Designing a Two-Helix Binder for a Greasy, Acid-Rimmed Surface

The target is a DUF4288 domain-containing protein from Magnetococcaceae, a member of a family named for its unknown function. The site we want to cover poses a common chemical problem: nonpolar side chains lie close to several acidic ones. A binder has to shelter the first group from water and satisfy the second, often with neighboring residues on the same helix. No binder described here has been made or tested; structures and binding effects alike are computed.

Target sequence: MIEYMVKPELQLVIAEFIGDIPFDELLYWHLELAARDDYQAHYFGLADMRRANMLATPQEVAELDALNEEQQIVTGRWAVLVATPREAAMAAHYENLKGSKHPMRYFSTLQAAAEYLEFDLTGYLPEEV

Starting binder sequence: NEEEEEEKKRIKKKIAIARRFMSAVYEKIISLANSGEDPEELILYISIYDALARILKELLEQL

A model of the two together, with the target as the first chain:
């Protein structure tokens, strides 16, 4: 399940990913986001995946990130918040192999994600799950 | 009514983006197939194309 908000006044998207997330659902969500009248490609974003069971493979995710960059769906900074440092390291590895220029980065703490986005997230998301 | 027209407008936007994604992915499939360099990447792009096709079919059924 993906629950998300677009905050045009902050130029920010905040999304929570909860439970099983198949690739088709992830892909559909990107189409849905892109179709919103109140979304713009340059907005920053937070994808909170700490409570997600991502069924999409790291390779599928990296290719989707590259496609979103190529198609100009996402041009702003995106932070992906994962449950453990190991998950962050694996995801970063596949992003580096793909060589995408899109500024997407993986973090295992809310504070690190907030620093990358230059925005205080503590009022929007819990520090720990 | 106005709500139905706005919903159909949003569905049409999703369809347009899905078709744009499918076109870009198809170009990648052709390029990878012609080069023969990376069969695993080719298989991955075919699976992405199939996912887009499933999504497009569902969106068209909502119109």
């Amino acid at each position: 399940m993906i629950e998300y908000m677009v905050k045009p006044e902050l130029q920010l998207v905040i999304a929570e990913f909860i439970g099983d997330i198949p690739f088709d659902e992830l892909l559909y969500w990107h189409l849905e986001l892109a179709a919103r009248d109140d979304y713009q490609a340059h907005y920053f974003g937070l994808a909170d995946m700490r409570r997600a069971n991502m069924l999409a493979t790291p390779q599928e995710v990296a290719e989707l990130d590259a496609l979103n960059e190529e198609q100009q769906i996402v041009t702003g900074r995106w932070a992906v918040l994962v449950a453990t440092p190991r998950e962050a390291a694996m995801a970063a590895h596949y992003e580096n192999l793909k060589g995408s220029k899109h500024p997407m980065r993986y973090f295992s703490t809310l504070q690190a994600a907030a620093e990358y986005l230059e925005f205080d997230l503590t009022g929007y998301l819990p520090e720990e799950v | 009514n106005e709500e139905e027209e706005e919903e159909k407008k949003r569905i049409k936007k999703k369809i347009a983006i899905a078709r744009r994604f499918m076109s870009a992915v198809y170009e990648k499939i052709i390029s990878l197939a012609n080069s023969g360099e990376d069969p695993e990447e080719l298989i991955l792009y075919i699976s992405i194309y199939d996912a887009l096709a499933r999504i497009l079919k569902e969106l068209l059924e909502q119109l």

On the target, Phe23, Leu27, Leu31, Leu67 and Ile73 supply most of the grease, and Tyr28 adds an aromatic ring. Around them sit Asp24, Glu32, Asp37, Glu60, Glu63 and Glu70, with Arg36 and Lys98 as the positive charges. The binder is a 63-residue minibinder that uses two helices. On helix 1, Ile17 and Phe21 cover Leu31 and its neighbors, Lys13 pairs with Asp37, and Arg20 hydrogen-bonds to the backbone of Gln71. On helix 2, Ile48 and Ala51 pack against Phe23, Leu52 and Ile55 cover Leu27, and Arg54 pairs with Asp24. This starting design is our first reference; each design is compared with the reference of its moment, and replaces it only if predicted to be better.

The first mutation is p.Ala51Gly, on helix 2. The p.Ala51Gly variant is predicted to bind much less strongly. In the reference, the Ala51 methyl packs on the target's Phe23. Glycine has no side chain to do so, and is left with only slight contact to Asp24 and Leu27, while the binder's Phe21 also loses its packing on Leu27. The likely reason is lost nonpolar contact. The reference stays.

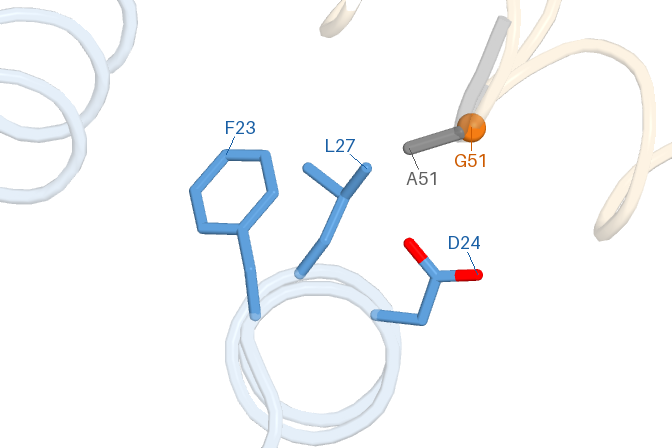
Close-up of p.Ala51Gly with target residues Phe23, Asp24 and Leu27; the old side chain is gray, the new one orange and the target blue. In every panel, a dashed line is a polar contact in that particular model; a bond that most other predictions lack is treated as absent in the text.

Next comes p.Ile48Asp, one turn earlier on helix 2. With p.Ile48Asp, predicted binding comes out far weaker than for the running best. Ile48 packs on Phe23; the model finds no trustworthy placement for the aspartate variant, so its new contacts cannot be read. Putting a negative charge where a nonpolar side chain met an aromatic ring is a plausible cause. The reference is unchanged.

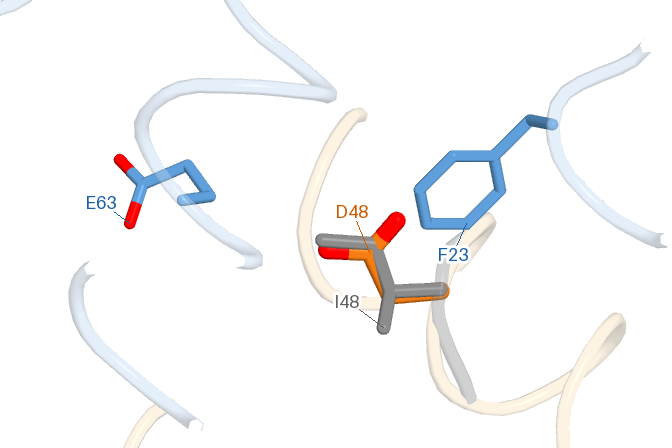
Close-up of p.Ile48Asp, laid onto the earlier design's pose, with target residues Phe23 and Glu63.

The third design pairs two helix 1 mutations, p.Ala18Val/p.Arg20Leu. Introducing them is expected to lower binding to the target severely. Ala18 only grazes Leu31, whereas Arg20 hydrogen-bonds to the backbone of Gln71. Leucine's side chain cannot form that bond, which may contribute, but the variant has no reliable modelled pose and the two changes are not separated. We keep the reference.

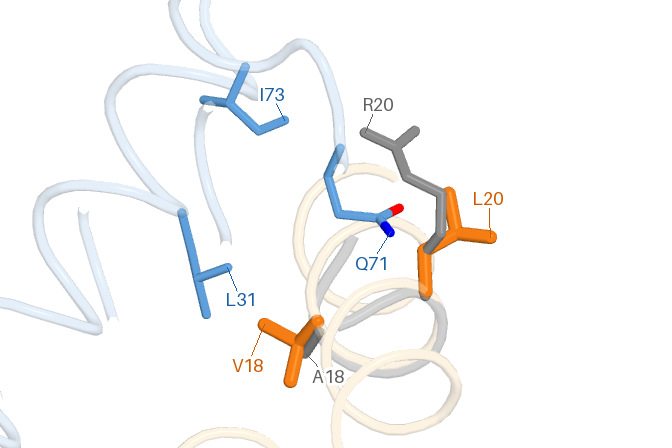
Close-up of p.Ala18Val/p.Arg20Leu, laid onto the earlier design's pose, with target residues Leu31, Gln71 and Ile73.

Helix 1 is changed again in p.Arg10Lys/p.Arg20Lys. Binding to the target is what is examined for this variant, and the predicted result is a loss relative to the running best. Arg10 lies at the fringe, lightly touching Ala35, Arg36 and Asp37; lysine keeps only the touch on Ala35. At position 20, lysine keeps the charge but not the hydrogen bond to Gln71's backbone. That lost bond may matter, though the pair cannot assign blame. The reference stands.

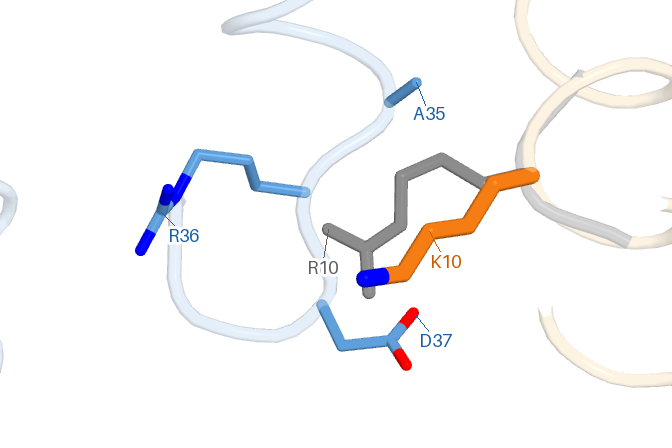
Close-up of p.Arg10Lys with target residues Ala35, Arg36 and Asp37.

We return to position 51 with p.Ala51Phe. In this variant, recognition of the target is predicted to be much poorer. The larger ring still packs on Phe23 and adds Asp24, yet the salt bridge between the binder's Arg54 and Asp24 disappears. Bulk is the probable trouble: the added contact comes at a neighbor's expense. The mutation is not carried forward.

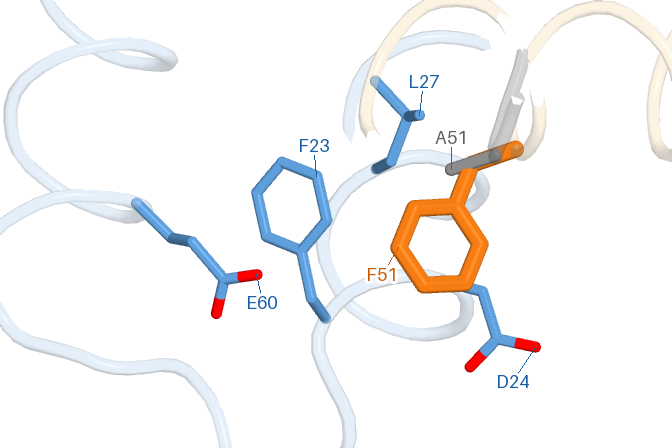
Close-up of p.Ala51Phe with target residues Phe23, Asp24, Leu27 and Glu60.

The same position now receives p.Ala51Ser. The p.Ala51Ser variant is predicted to bind more strongly than the reference. Serine keeps the packing on Phe23 that alanine provided and adds a hydrogen bond to Asp24. A small polar side chain can plausibly serve both neighbors, the ring and the acid. This design becomes the reference.

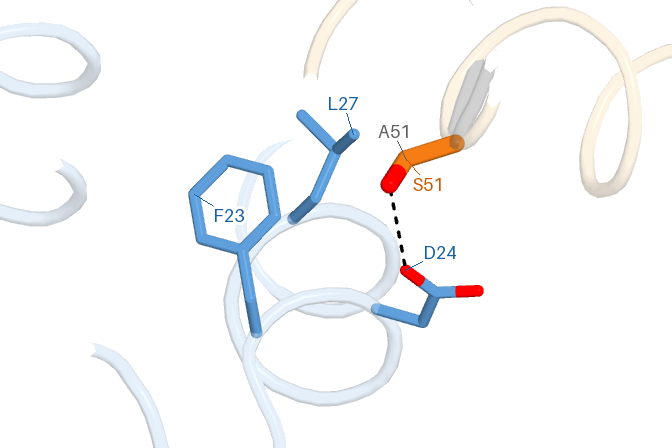
Close-up of p.Ala51Ser with target residues Phe23, Asp24 and Leu27.

Further along helix 1, we try p.Val25Glu. With this mutation, predicted binding comes out much weaker than for the running best. Val25 packs on Leu67; glutamate merely grazes Leu67, Glu70 and Gln71. Elsewhere Lys14 gains a salt bridge with Glu32, but Arg20 loses its hydrogen bond and Phe21 its packing on Leu27. In this setting, the loss of nonpolar contact is a likely cause. The serine design remains the reference.

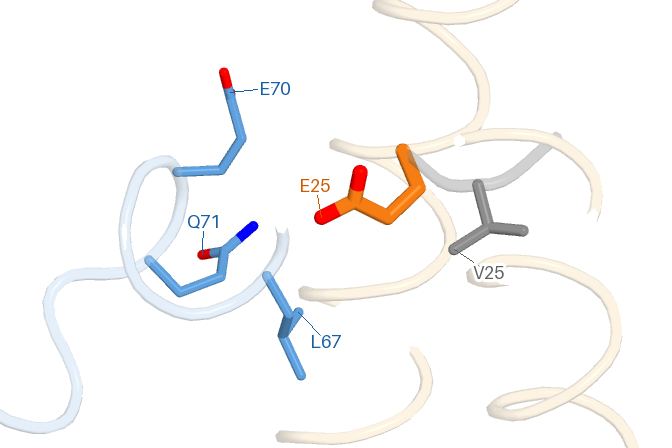
Close-up of p.Val25Glu with target residues Leu67, Glu70 and Gln71.

Position 14, in the middle of the helix 1 contact, is changed by p.Lys14Arg. Introducing it is predicted to lower binding to the target greatly. Lys14 hydrogen-bonds to Tyr28 and packs on Tyr28 and Glu32. Arginine keeps the hydrogen bond and the contact with Glu32 but loses the packing on Tyr28. That single difference hardly explains so large a drop. Lysine stays in the reference.

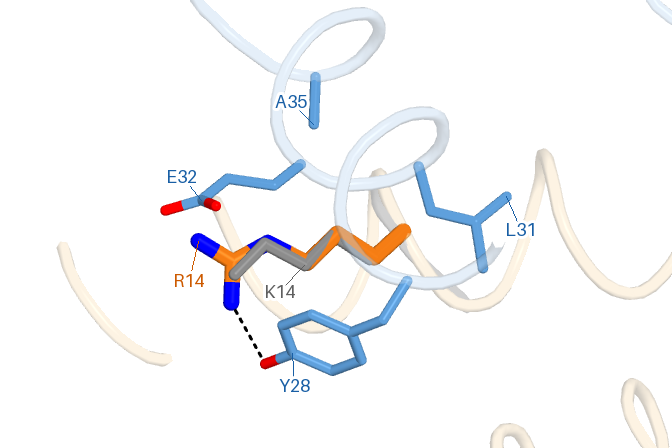
Close-up of p.Lys14Arg with target residues Tyr28, Leu31, Glu32 and Ala35.

At the same position we next place p.Lys14Met. Binding to the target is what is examined for the p.Lys14Met variant, and the computed result is a gain over the running best. Methionine gives up the hydrogen bond to Tyr28, but packs on Tyr28, Leu31 and Glu32; the binder's Leu59 also comes to rest on Tyr28. An uncharged, nonpolar side chain probably suits the ring and leucine better. The reference now carries Met14 and Ser51.

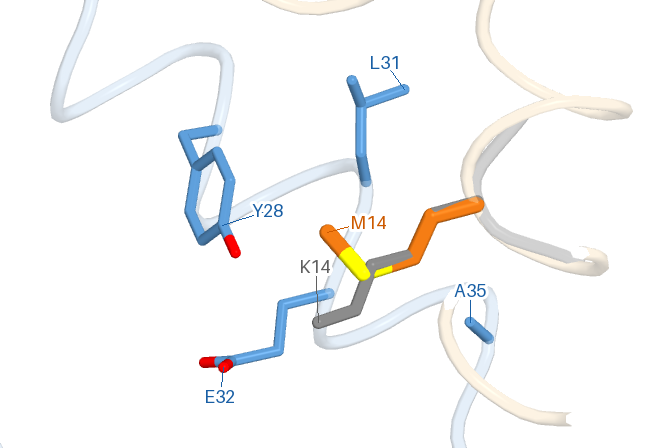
Close-up of p.Lys14Met with target residues Tyr28, Leu31, Glu32 and Ala35.

One mutation on each helix makes up p.Ala18Leu/p.Leu44Glu. In this variant, recognition of the target is predicted to be poorer. Leu18 packs on Leu31, as Ala18 does in the reference. Leu44 touches Gln59, Glu60 and Glu63, while Glu44 keeps only Gln59. Arg20 trades its bond to Gln71's backbone for a salt bridge with Glu70, and Ile17 leaves Ala34 and Ala35. An added acid near two glutamates is a reasonable suspect, but the pair does not isolate it. The reference holds.

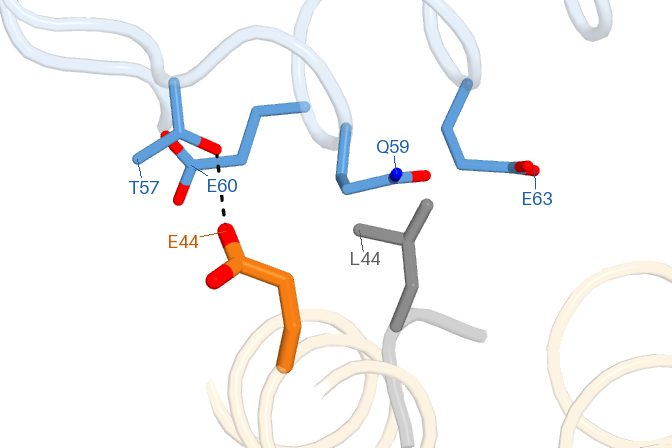
Close-up of p.Leu44Glu with target residues Thr57, Gln59, Glu60 and Glu63.

Near the end of helix 2 lies p.Gln62Met. The p.Gln62Met variant is predicted to bind about as strongly as the reference. Both side chains only brush Tyr28, so the swap presumably has little to act on. The reference keeps its glutamine.

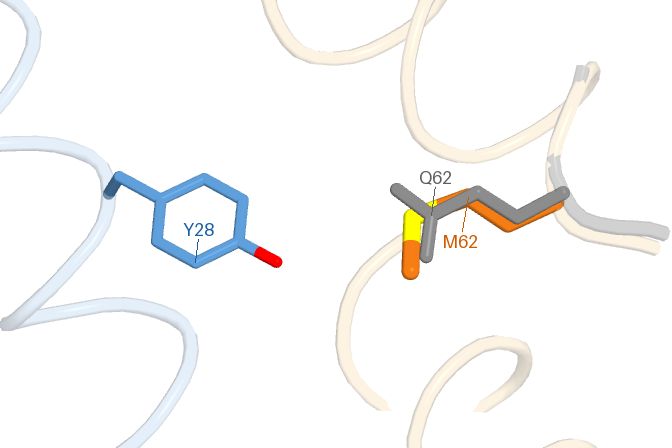
Close-up of p.Gln62Met with target residue Tyr28.

In the middle of helix 2, we test p.Leu52Lys. With this mutation, predicted binding comes out far weaker than for the running best. Leu52 packs on Leu27; the lysine variant has no dependable modelled pose. A charged side chain is a poor match for a leucine, which may be the reason. The reference is retained.

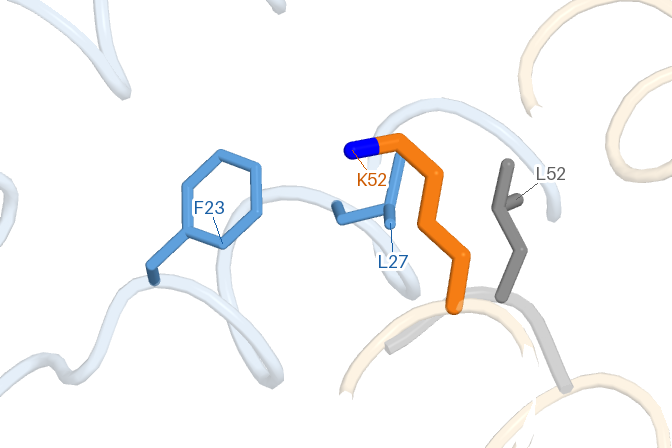
Close-up of p.Leu52Lys with target residues Phe23 and Leu27.

The next mutation, p.Leu59Tyr, faces Tyr28. Introducing it is expected to lower binding to the target sharply. Tyr59 packs on Tyr28, as Leu59 did, and also reaches Leu31, but Met14 loses its packing on Tyr28. The bulkier ring may crowd out that neighbor. Leucine stays in the reference.

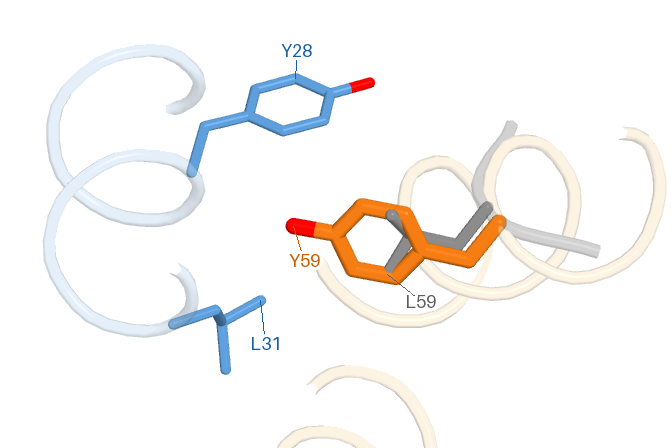
Close-up of p.Leu59Tyr with target residues Tyr28 and Leu31.

Back on helix 1, two positions change in p.Arg10Tyr/p.Lys13Glu. Binding to the target is what is examined for this variant, and the prediction is parity with the running best. Tyr10 packs on Glu32, Ala35 and Arg36 and hydrogen-bonds to the backbone of Glu32. Glu13 still packs on Ala35 but loses the salt bridge with Asp37, as its reversed charge requires. Gain and loss may offset each other. The reference does not change.

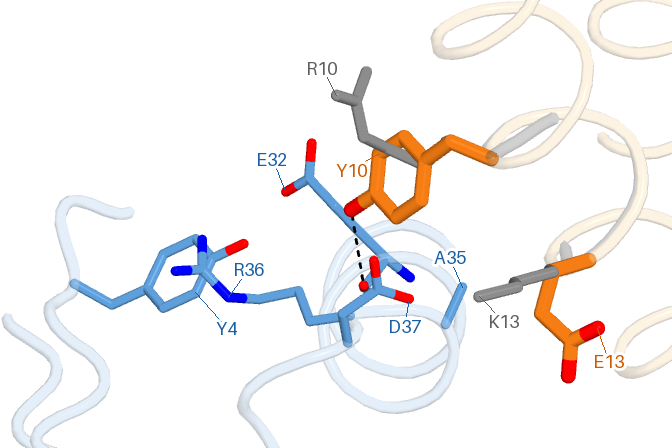
Close-up of p.Arg10Tyr/p.Lys13Glu with target residues Tyr4, Glu32, Ala35, Arg36 and Asp37.

Position 25 returns in p.Arg10Leu/p.Val25Glu. In this variant, recognition of the target is predicted to be better. Leu10 packs on Ala35 and Arg36, where Arg10 barely reached Ala35. Glu25 packs on Leu67 and Glu63, despite sharing Glu63's negative charge. Lys9 now pairs with Asp37 and Lys28 with Glu63, while Glu41 loses its salt bridge with Lys98. The new charge pairs may help, but the credit cannot be divided, especially as Glu25 fared badly alone in an earlier reference. Both mutations enter the reference.

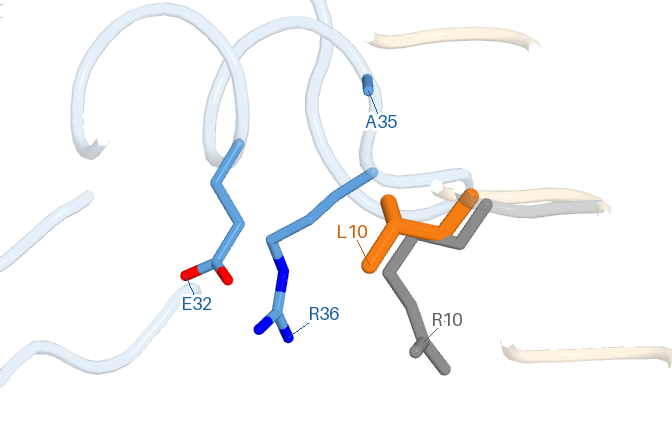
Close-up of p.Arg10Leu with target residues Glu32, Ala35 and Arg36.

On helix 2, p.Leu44Gln revisits the glutamate-lined edge. The p.Leu44Gln variant is predicted to bind about as strongly as the reference. Leu44 packs on Gln59 and Glu60; glutamine keeps only Gln59. A neutral polar side chain is apparently tolerated here. With no predicted gain, leucine remains.

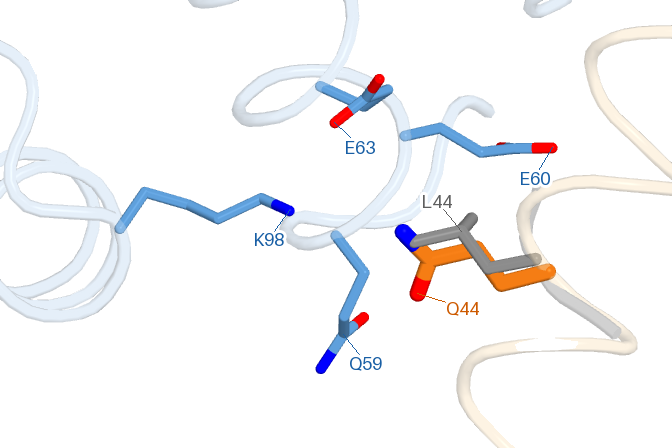
Close-up of p.Leu44Gln with target residues Gln59, Glu60, Glu63 and Lys98.

Both helices change in p.Lys9Arg/p.Leu59Arg. With this pair, predicted binding comes out much weaker than for the running best. Arg9 preserves the salt bridge with Asp37. Arg59 exchanges packing on Tyr28 for a hydrogen bond to it, while Met14 leaves Ala35 and Ala18 leaves Leu31. Lost nonpolar contact is a likely factor, though the mutations were not tried separately. The reference stands.

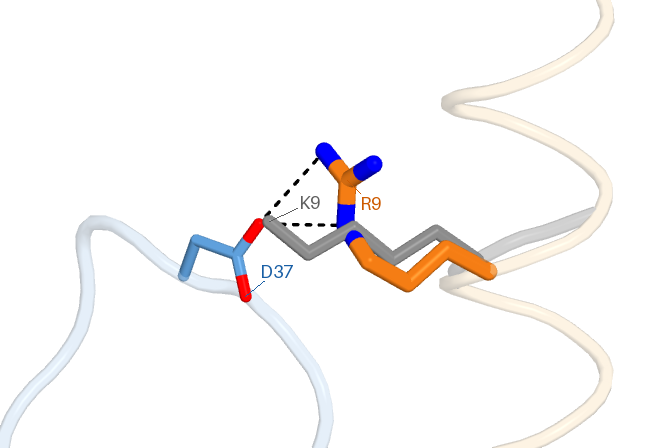
Close-up of p.Lys9Arg with target residue Asp37.

That reference is the best design overall: the start plus p.Arg10Leu/p.Lys14Met/p.Val25Glu/p.Ala51Ser, predicted to bind far more strongly than the start.

Final binder sequence: NEEEEEEKKLIKKMIAIARRFMSAEYEKIISLANSGEDPEELILYISIYDSLARILKELLEQL

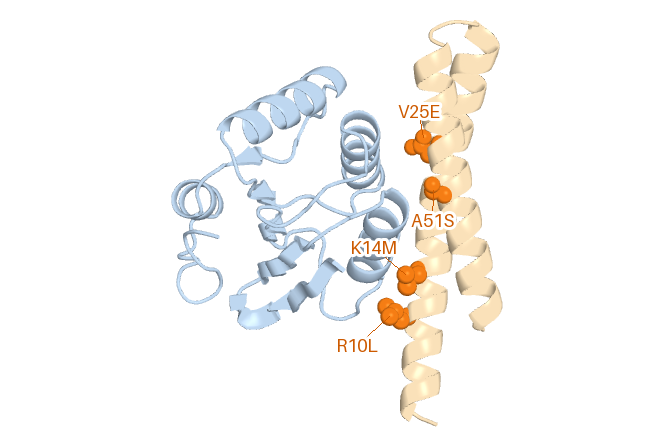
The whole final complex, with the target pale blue, the binder pale orange and the side chains that differ from the start shown as orange spheres.

What, then, does this target want from a binder? The predictions favor a nonpolar core on helix 2: Ile48 against Phe23, Leu52 against Leu27 and Leu59 against Tyr28. Charge at 48 or 52 is predicted to be very costly, as is tyrosine at 59; arginine at 59 also did poorly, though alongside a second change. Position 51 wants a small side chain, best of all serine, which meets both Phe23 and Asp24; glycine offers too little and phenylalanine too much.

On helix 1, position 14 favors uncharged, flexible methionine over lysine, and lysine over arginine. Arg20 is worth keeping for its bond to Gln71, although both replacements were tried only in company. Leucine at 10 and glutamate at 25 are favored together, in a binder that already has Met14 and Ser51; glutamate at 25 should not be assumed to help elsewhere. Lys9, Lys13 and Arg54 answer the target's acids, though the parity of the Tyr10/Glu13 pair suggests that Lys13 can be replaced if something compensates. Positions 44 and 62 look more forgiving of neutral side chains. Above all, the predictions advise against placing charge against the greasy center, or adding bulk that displaces a neighbor's contact.